# An antibody Fv against a plant knottin

The target is a knottin scorpion toxin-like domain-containing protein from asterids, possibly just one domain of it.

Target sequence: MNPSIMKMFTAMLLVAMCLMANEIGGPMVEARTCETRSHKFKGTCFSDTNCANVCHSEGFPDGKCRGFRRRCFCTRPC

Starting Fv: VH: QVQLVQSGAEVKKPGASVKVSCKAFGYTFTDHEIHWVRQAPGQGLEWVGWINPESGNTNYAQKFQGRVTMTRDTSISTAYMELSRLRSDDTAVYYCARAVGTRKSFNIWGQGTMVTVSS VL: DIQMTQSPSSVSASVGDRVTIACRASESILHYLNWYQQRPGKAPQLLIYAARFLQSGVPSRFSGSGSGTDFTLTINSLQPEDFATYYCQQSLNTPFTFGGGTKLEIK

Here is the predicted structure of the unmutated complex.
Amino acid sequence: MNPSIMKMFTAMLLVAMCLMANEIGGPMVEARTCETRSHKFKGTCFSDTNCANVCHSEGFPDGKCRGFRRRCFCTRPC
Amino acid sequence: QVQLVQSGAEVKKPGASVKVSCKAFGYTFTDHEIHWVRQAPGQGLEWVGWINPESGNTNYAQKFQGRVTMTRDTSISTAYMELSRLRSDDTAVYYCARAVGTRKSFNIWGQGTMVTVSS
Amino acid sequence: DIQMTQSPSSVSASVGDRVTIACRASESILHYLNWYQQRPGKAPQLLIYAARFLQSGVPSRFSGSGSGTDFTLTINSLQPEDFATYYCQQSLNTPFTFGGGTKLEIK
């Protein structure tokens, strides 16, 4: 493809992405997930639902059981 | 940019089938479930089902069981919803959405595909 | 199936007003409650998840509260761009049912 034509397509694509990014929030970029071990959860973690509920009381939007030892980890976007 | 792009509008007759595609961009397709939600004209949102793109496992709302099939092709990061034995009350916009976390929040939606079923 | 009931079905309000929308589940859904905004002719967009956490990029005038069966979405200082239909959705058990929607009209 001609380099000038490629630059034109790239510029048009960038403008289109900017226009789409101005709806509710800024650009739609993938957020990372940060984890910390729950300090309120007791015992072995077998239910993501139970973990998420305990994490909610700790100020985290979500939680999941994971690892060989089945521990509850609280998660948030970061 | 993270986005979902759906196939174009379809016009079908009663008894036919429709297959809607949903292509994912800007994230690892196999990391998140794809859910399908429909909206009849002037009506609310209705959950149809989901597919896990990694395993191919699915879960369908009971009212669609036996008529809906959800599939995916991981090589092109695309999910599909096929609805068979169409009738006029299947006329709706069909959305795909990406669910995240154990809360299954739909943080990215496709633009929607209008499916019209008429004689 | 878990039934989700929204009220009111529609509301008219002025720019600058506080608007509160209610959502009730037929059984406890803990904090598995998401809120979506849908502008006319557009796909829905996520506002709030886990009952009270704002999605990235959502203005702080939106807030959510509640747990169990009773939830609210509050818009403080209504803006013209908030003219839309709002849906709650439970995500505890399939089918992940939506409320019937609340249409917000600006006077």
């Amino acid at each position: 493809m001609n380099p000038s034509i490629m630059k034109m397509f790239t510029a048009m694509l960038l403008v289109a992405m900017c226009l789409m990014a101005n709806e509710i929030g800024g650009p739609m970029v993938e957020a990372r997930t940060c984890e910390t071990r729950s300090h309120k959860f007791k015992g072995t973690c077998f239910s993501d639902t139970n973990c998420a509920n305990v994490c909610h009381s700790e100020g985290f939007p979500d939680g999941k059981c994971r690892g060989f030892r089945r521990r509850c980890f609280c998660t948030r976007p970061c | 940019q993270v986005q979902l792009v759906q196939s174009g509008a379809e016009v079908k007759k009663p008894g036919a089938s429709v297959k809607v595609s949903c292509k994912a961009f800007g994230y690892t397709f196999t990391d998140h479930e794809i859910h399908w939600v429909r909206q009849a004209p002037g009506q609310g949102l209705e959950w149809v089902g989901w597919i896990n793109p990694e395993s191919g496992n699915t879960n369908y709302a009971q009212k669609f069981q036996g008529r809906v099939t959800m599939t995916r092709d991981t090589s092109i990061s695309t999910a599909y919803m096929e609805l068979s034995r169409l009738r006029s009350d299947d006329t709706a916009v069909y959305y795909c959405a990406r669910a995240v976390g154990t809360r299954k929040s739909f943080n990215i939606w496709g633009q929607g595909t209008m499916v019209t079923v008429s004689s | 199936d878990i039934q989700m009931t929204q009220s009111p079905s529609s509301v008219s309000a002025s720019v600058g007003d506080r608007v509160t929308i209610a959502c009730r589940a037929s059984e406890s859904i803990l904090h598995y409650l998401n809120w979506y905004q849908q502008r006319p002719g557009k796909a829905p967009q996520l506002l709030i998840y886990a009952a009270r956490f704002l999605q990235s990029g959502v203005p702080s005038r939106f807030s959510g509260s509640g747990s169990g069966t009773d939830f609210t979405l509050t818009i403080n200082s209504l803006q013209p761009e908030d003219f839309a239909t709002y849906y709650c959705q439970q995500s505890l058990n399939t089918p992940f049912t939506f409320g019937g929607g609340t249409k917000l009209e600006i006077k």

The site spans a target helix bearing D48, T49, A52, N53 and H56, the loop and strand from G59 to K64, and a separate loop around M28 and E30. Numbering is sequential along each chain, not by an antibody scheme. All structures and outcomes here come from a prediction model, and real binding may differ. Each variant is made from, and compared with, the current lead, initially the starting Fv.

## Heavy-chain and light-chain contacts across the site

Q: What does heavy-chain R98K + G101N do?

A: Computed binding goes far down. In CDR-H3, R98 forms a salt bridge with target E30, and G101 grazes target D62. The model cannot place the variant reliably. Lysine's shorter reach or the loss of glycine's flexibility could be responsible.

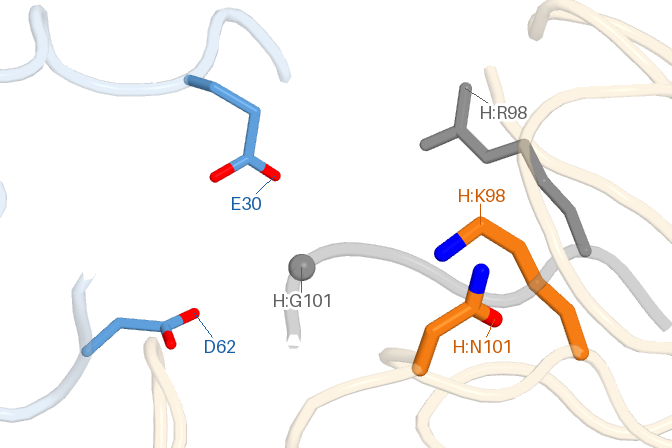
Heavy-chain R98K + G101N near target E30 and D62, with old side chains gray, new ones orange and target residues blue. Only one of the repeated predictions is pictured each time, with dashes for its possible hydrogen bonds; a bond that most other predictions lack is treated as absent in the text.

Q: How does heavy-chain Y27R + light-chain L30Y fare?

A: It comes out behind in the prediction. Heavy-chain position 27 loses its faint contact with target E30, while the larger light-chain Y30 reaches target T49 as well as N53. The contacts do not show which mutation costs more.

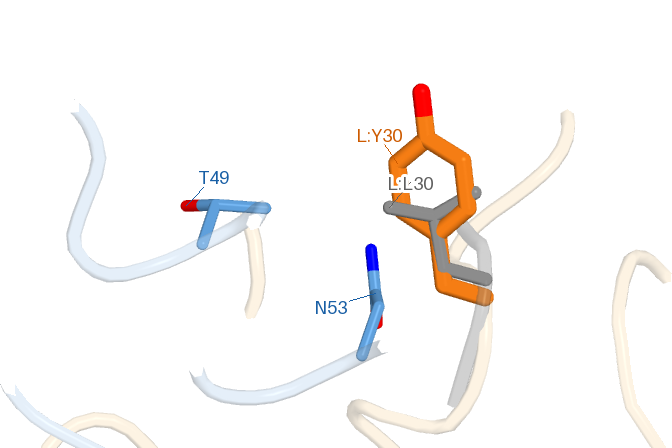
Light-chain L30Y beside target T49 and N53.

Q: What about heavy-chain R98Q + I108Y?

A: The predicted effect is negative. Neutral glutamine cannot keep the salt bridge to target E30, and tyrosine puts a bulky ring where I108 rests against target M28. Either may hurt, but the variant's placement is uncertain.

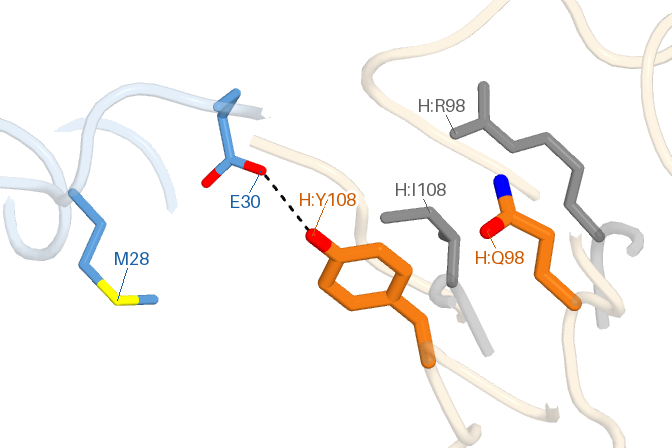
Heavy-chain R98Q + I108Y with target M28 and E30.

Q: What follows from light-chain A50K + F53Y?

A: The variant is far less likely to bind, by the model. In CDR-L2, A50 hydrogen-bonds through its backbone to target H56 and touches P61, while F53 covers target H56, G59, F60 and P61. No dependable arrangement emerges, perhaps because this snug patch cannot accommodate a long lysine or an added hydroxyl.

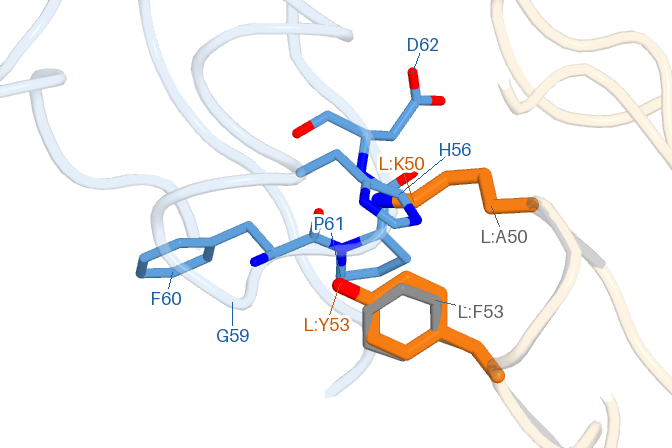
Light-chain A50K + F53Y, overlaid on the earlier pose, near target H56 and G59 to D62.

Q: How does heavy-chain G101S + light-chain Y32Q compare?

A: It falls far behind in the prediction. The mutations remove an aromatic ring from target T49 and add a side chain near target D62. Without a trustworthy structure, lost packing and a stiffer CDR-H3 both remain possible causes.

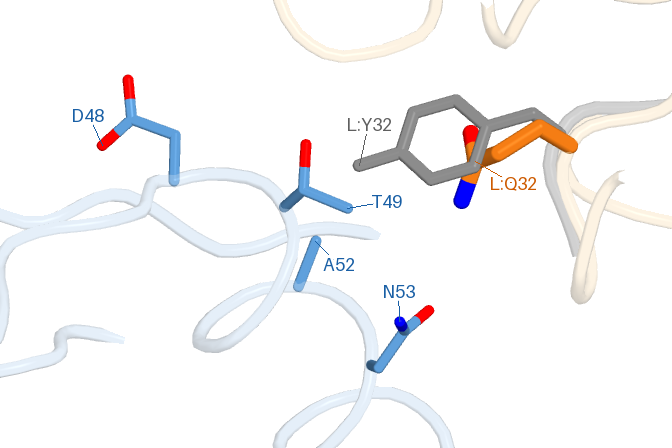
Light-chain Y32Q, overlaid on the earlier pose, with target D48, T49, A52 and N53.

Q: What does light-chain L30H + R52G change?

A: Computed binding stays about level, and the starting Fv remains the current lead. Histidine lies against target N53 as leucine does. Glycine gives up the hydrogen bonds from R52 to target H56, which suggests they are dispensable. Elsewhere, heavy-chain V2 gains packing with target M28, and heavy-chain T102 leaves target D48.

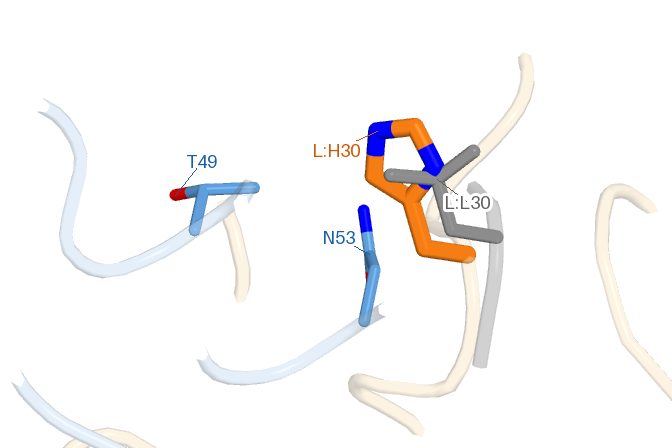
Light-chain L30H beside target T49 and N53.

## CDR-H3 and the light chain at the helix and strand

Q: What happens with heavy-chain R103T?

A: Computed binding goes up, and this becomes the current lead. Arginine hydrogen-bonds to the backbone of target A52 and P61 and lies against A52 and D62, whereas threonine only brushes P61.

Its neighbours adjust: heavy-chain T102 meets target A52, light-chain H31 touches target N53, and light-chain Y32 hydrogen-bonds to N53. Light-chain Y32 and A50 lose their packing with target T49 and P61, respectively. The shorter side chain may let the helix settle better among the loops.

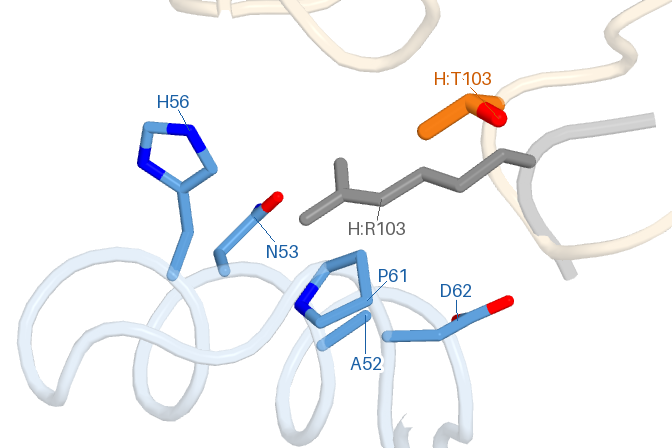
Heavy-chain R103T among target A52, N53, H56, P61 and D62.

Q: What is the effect of heavy-chain R98K + T102I?

A: The predicted effect is strongly negative, with no reliable placement. T102 sits against target D48, A52 and D62 and hydrogen-bonds to D62. Isoleucine is bulkier and lacks a hydroxyl, but the change to the salt-bridge partner of target E30 could equally be responsible.

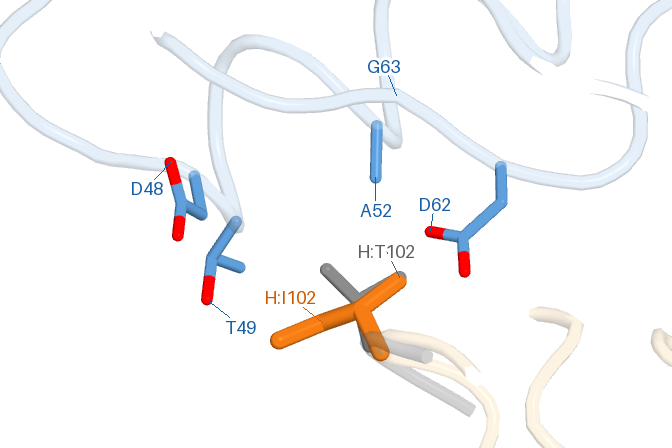
Heavy-chain T102I with target D48, T49, A52, D62 and G63.

Q: How does light-chain Y32F + F96L fare?

A: It comes out ahead in the prediction, and both mutations join the current lead. Without its hydroxyl, position 32 trades a hydrogen bond to target N53 for packing against T49 and A52, whose methyl groups suit a nonpolar ring. Position 96 has no lasting target contact either way.

Heavy-chain T102 shifts a hydrogen bond from target D62 to the G63 backbone, while heavy-chain T103 takes over packing against D62 and bonds to it through its own backbone. Light-chain L47 loses contact with target I24. Neither mutation can be credited alone.

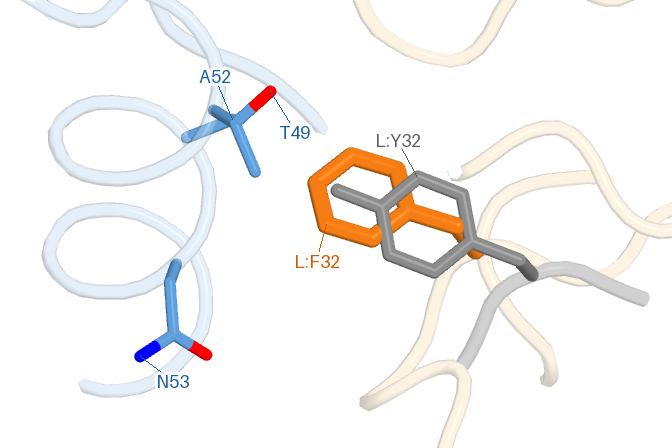
Light-chain Y32F beside target T49, A52 and N53.

## Around target H56, P61 and D62

Q: What does light-chain H31R do?

A: Computed binding drops sharply. Histidine rests against target N53 and H56, and with arginine the model finds no convincing complex. Since this is the only mutation, it accounts for the loss in this background, though the structural cause is unclear.

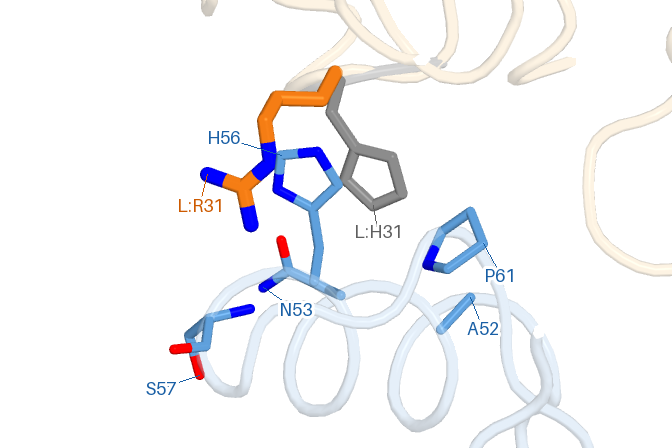
Light-chain H31R, overlaid on the earlier pose, near target A52, N53, H56, S57 and P61.

Q: What about light-chain H31F + F53Y?

A: By the model, binding is much less likely. The ring facing target N53 and H56 loses its polarity, while the ring over target G59, F60 and P61 gains a hydroxyl. The structure is too uncertain to separate these effects.

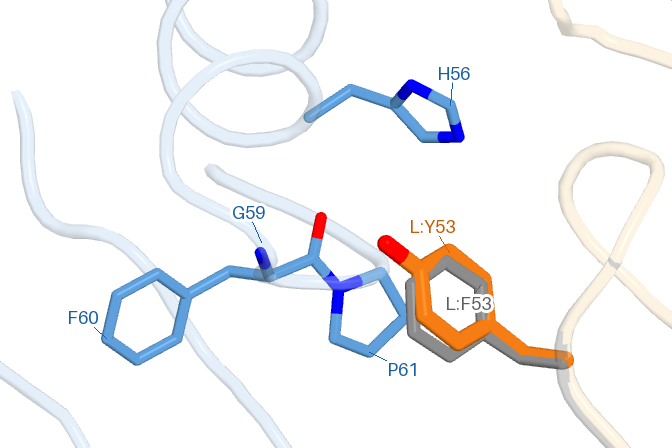
Light-chain F53Y, overlaid on the earlier pose, with target H56, G59, F60 and P61.

Q: How does heavy-chain S105R + light-chain H31R compare?

A: The predicted effect is positive, and both mutations enter the current lead. Where serine makes no stable contact, heavy-chain R105 forms a salt bridge with target D62, and heavy-chain T103 adds a hydrogen bond to that residue. Light-chain R31 keeps target H56 but leaves N53. Light-chain F32 and A50 now lie against H56, whose hydrogen bonds to light-chain A50 and R52 disappear.

H31R alone does badly on the same lead, so S105R makes the difference, plausibly through its charge pairing. Whether R31 helps alongside it is untested.

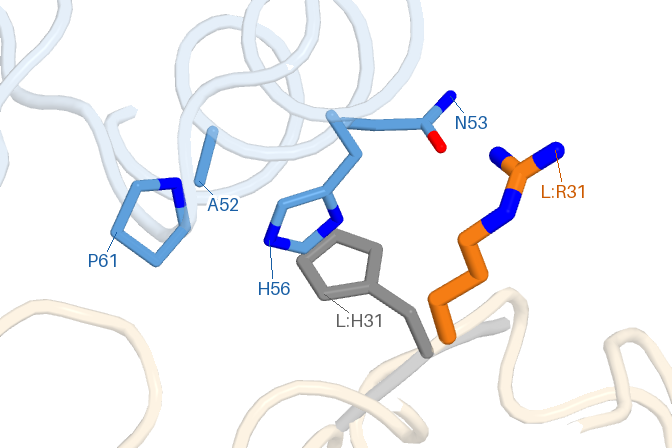
Light-chain H31R with target A52, N53, H56 and P61.

Q: What follows from light-chain F32P?

A: The variant lands far behind in the prediction and cannot be placed with confidence. Phenylalanine spans target T49, A52 and H56. Proline cannot cover that stretch of helix and may also distort CDR-L1.

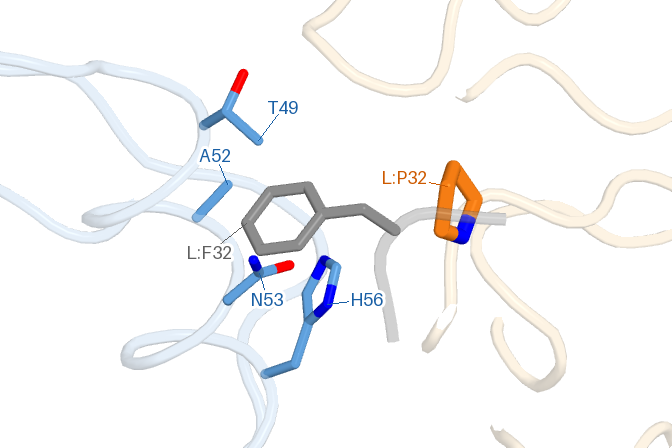
Light-chain F32P beside target T49, A52, N53 and H56.

Q: What happens with light-chain A50G?

A: Computed binding goes down steeply. Alanine fits against target H56 and P61, while glycine only skims H56. The methyl group probably fills a small gap between those rings, and it may also steady the loop.

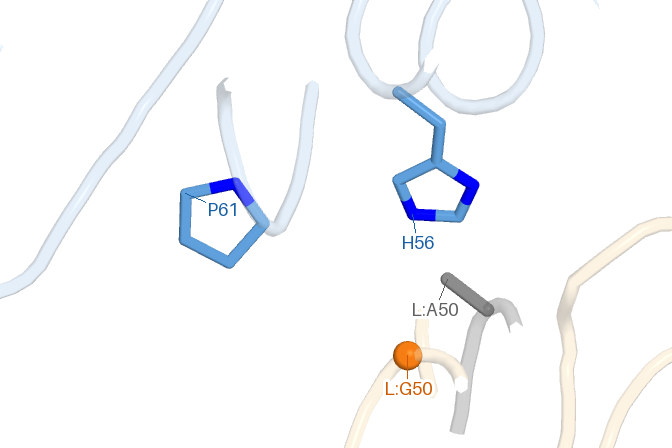
Light-chain A50G with target H56 and P61.

Q: What does heavy-chain R105A + light-chain R31F change?

A: It makes binding far less likely, by the model. The salt bridge to target D62 goes, as does the hydrogen bond that heavy-chain T103 gained alongside it. Light-chain F31 spreads over target A52, N53 and H56, and light-chain R52 touches H56, but light-chain F32 and A50 lose it. The new ring apparently fails to offset these losses and may cause some of them.

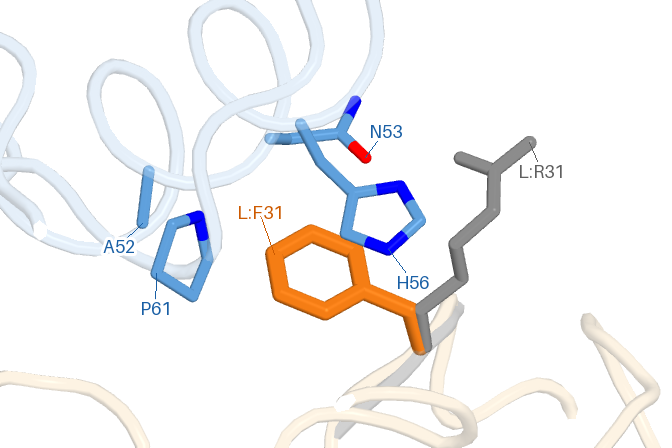
Light-chain R31F, with the old binder overlaid on the new pose, near target A52, N53, H56 and P61.

## CDR-H1 and CDR-H2

Q: What is the effect of heavy-chain G26E?

A: The predicted effect is about neutral, so the mutation is not kept. Glycine grazes target E30, and glutamate makes no persistent contact, suggesting that this marginal touch matters little.

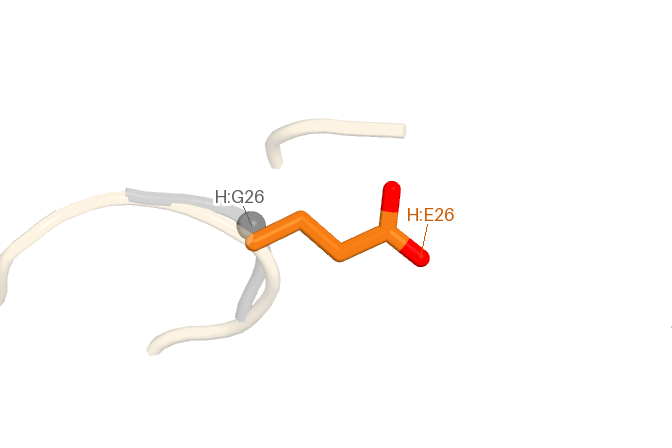
Heavy-chain G26E, with the old binder overlaid on the new pose and no target residue near enough to draw.

Q: How does heavy-chain N57E fare?

A: Computed binding is essentially unchanged, and the current lead stands. Neither side chain holds a contact with the target, so the added charge probably has little to act on.

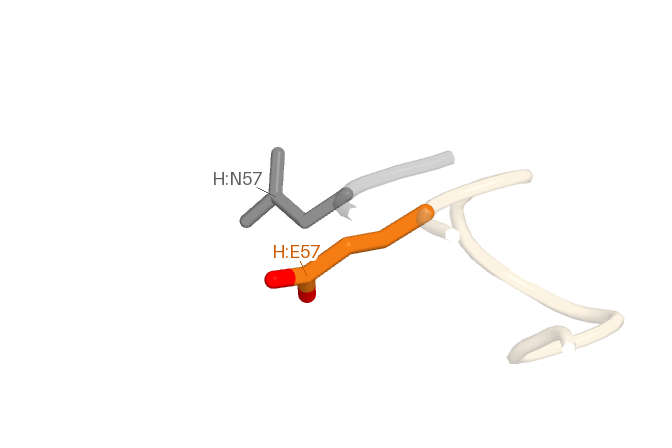
Heavy-chain N57E, with no target residue near enough to draw.

## The whole interface

The best design carries heavy-chain R103T + S105R and light-chain H31R + Y32F + F96L. It comes out far ahead of the start in the prediction, with a confidently modelled interface.

Final Fv: VH: QVQLVQSGAEVKKPGASVKVSCKAFGYTFTDHEIHWVRQAPGQGLEWVGWINPESGNTNYAQKFQGRVTMTRDTSISTAYMELSRLRSDDTAVYYCARAVGTTKRFNIWGQGTMVTVSS VL: DIQMTQSPSSVSASVGDRVTIACRASESILRFLNWYQQRPGKAPQLLIYAARFLQSGVPSRFSGSGSGTDFTLTINSLQPEDFATYYCQQSLNTPLTFGGGTKLEIK

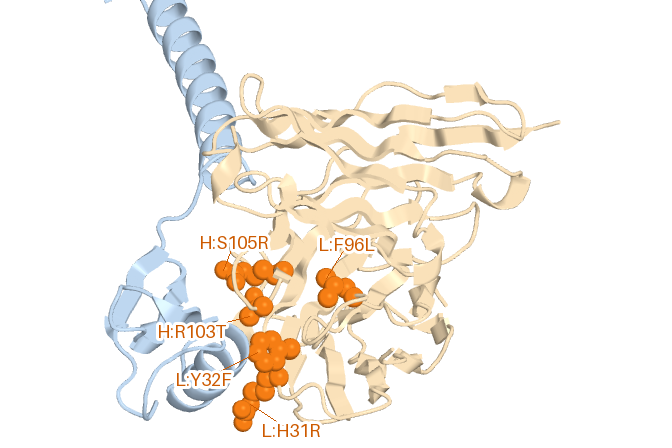
The final complex, with the target pale blue, the binder pale orange and side chains that differ from the start as orange spheres.

At the target's acidic residues, the predictions favor arginines: heavy-chain R98 for E30 and heavy-chain R105 for D62. They also favor short, hydrogen-bonding threonines at heavy-chain 102 and 103 along target D62 and G63. Heavy-chain V2 holds the target M28 loop through a backbone hydrogen bond and packing.

On the light chain, they favor close nonpolar packing: F32 along the helix, a small A50 against target H56 and P61, and F53 over target F60 and P61. Light-chain R31 is favored only together with heavy-chain R105.

The clearest things to avoid are proline at light-chain 32, glycine at light-chain 50 and a long arginine at heavy-chain 103. The predictions also disfavor every variant that replaces heavy-chain R98, G101 or T102, or light-chain F53, although that evidence comes only from paired mutations.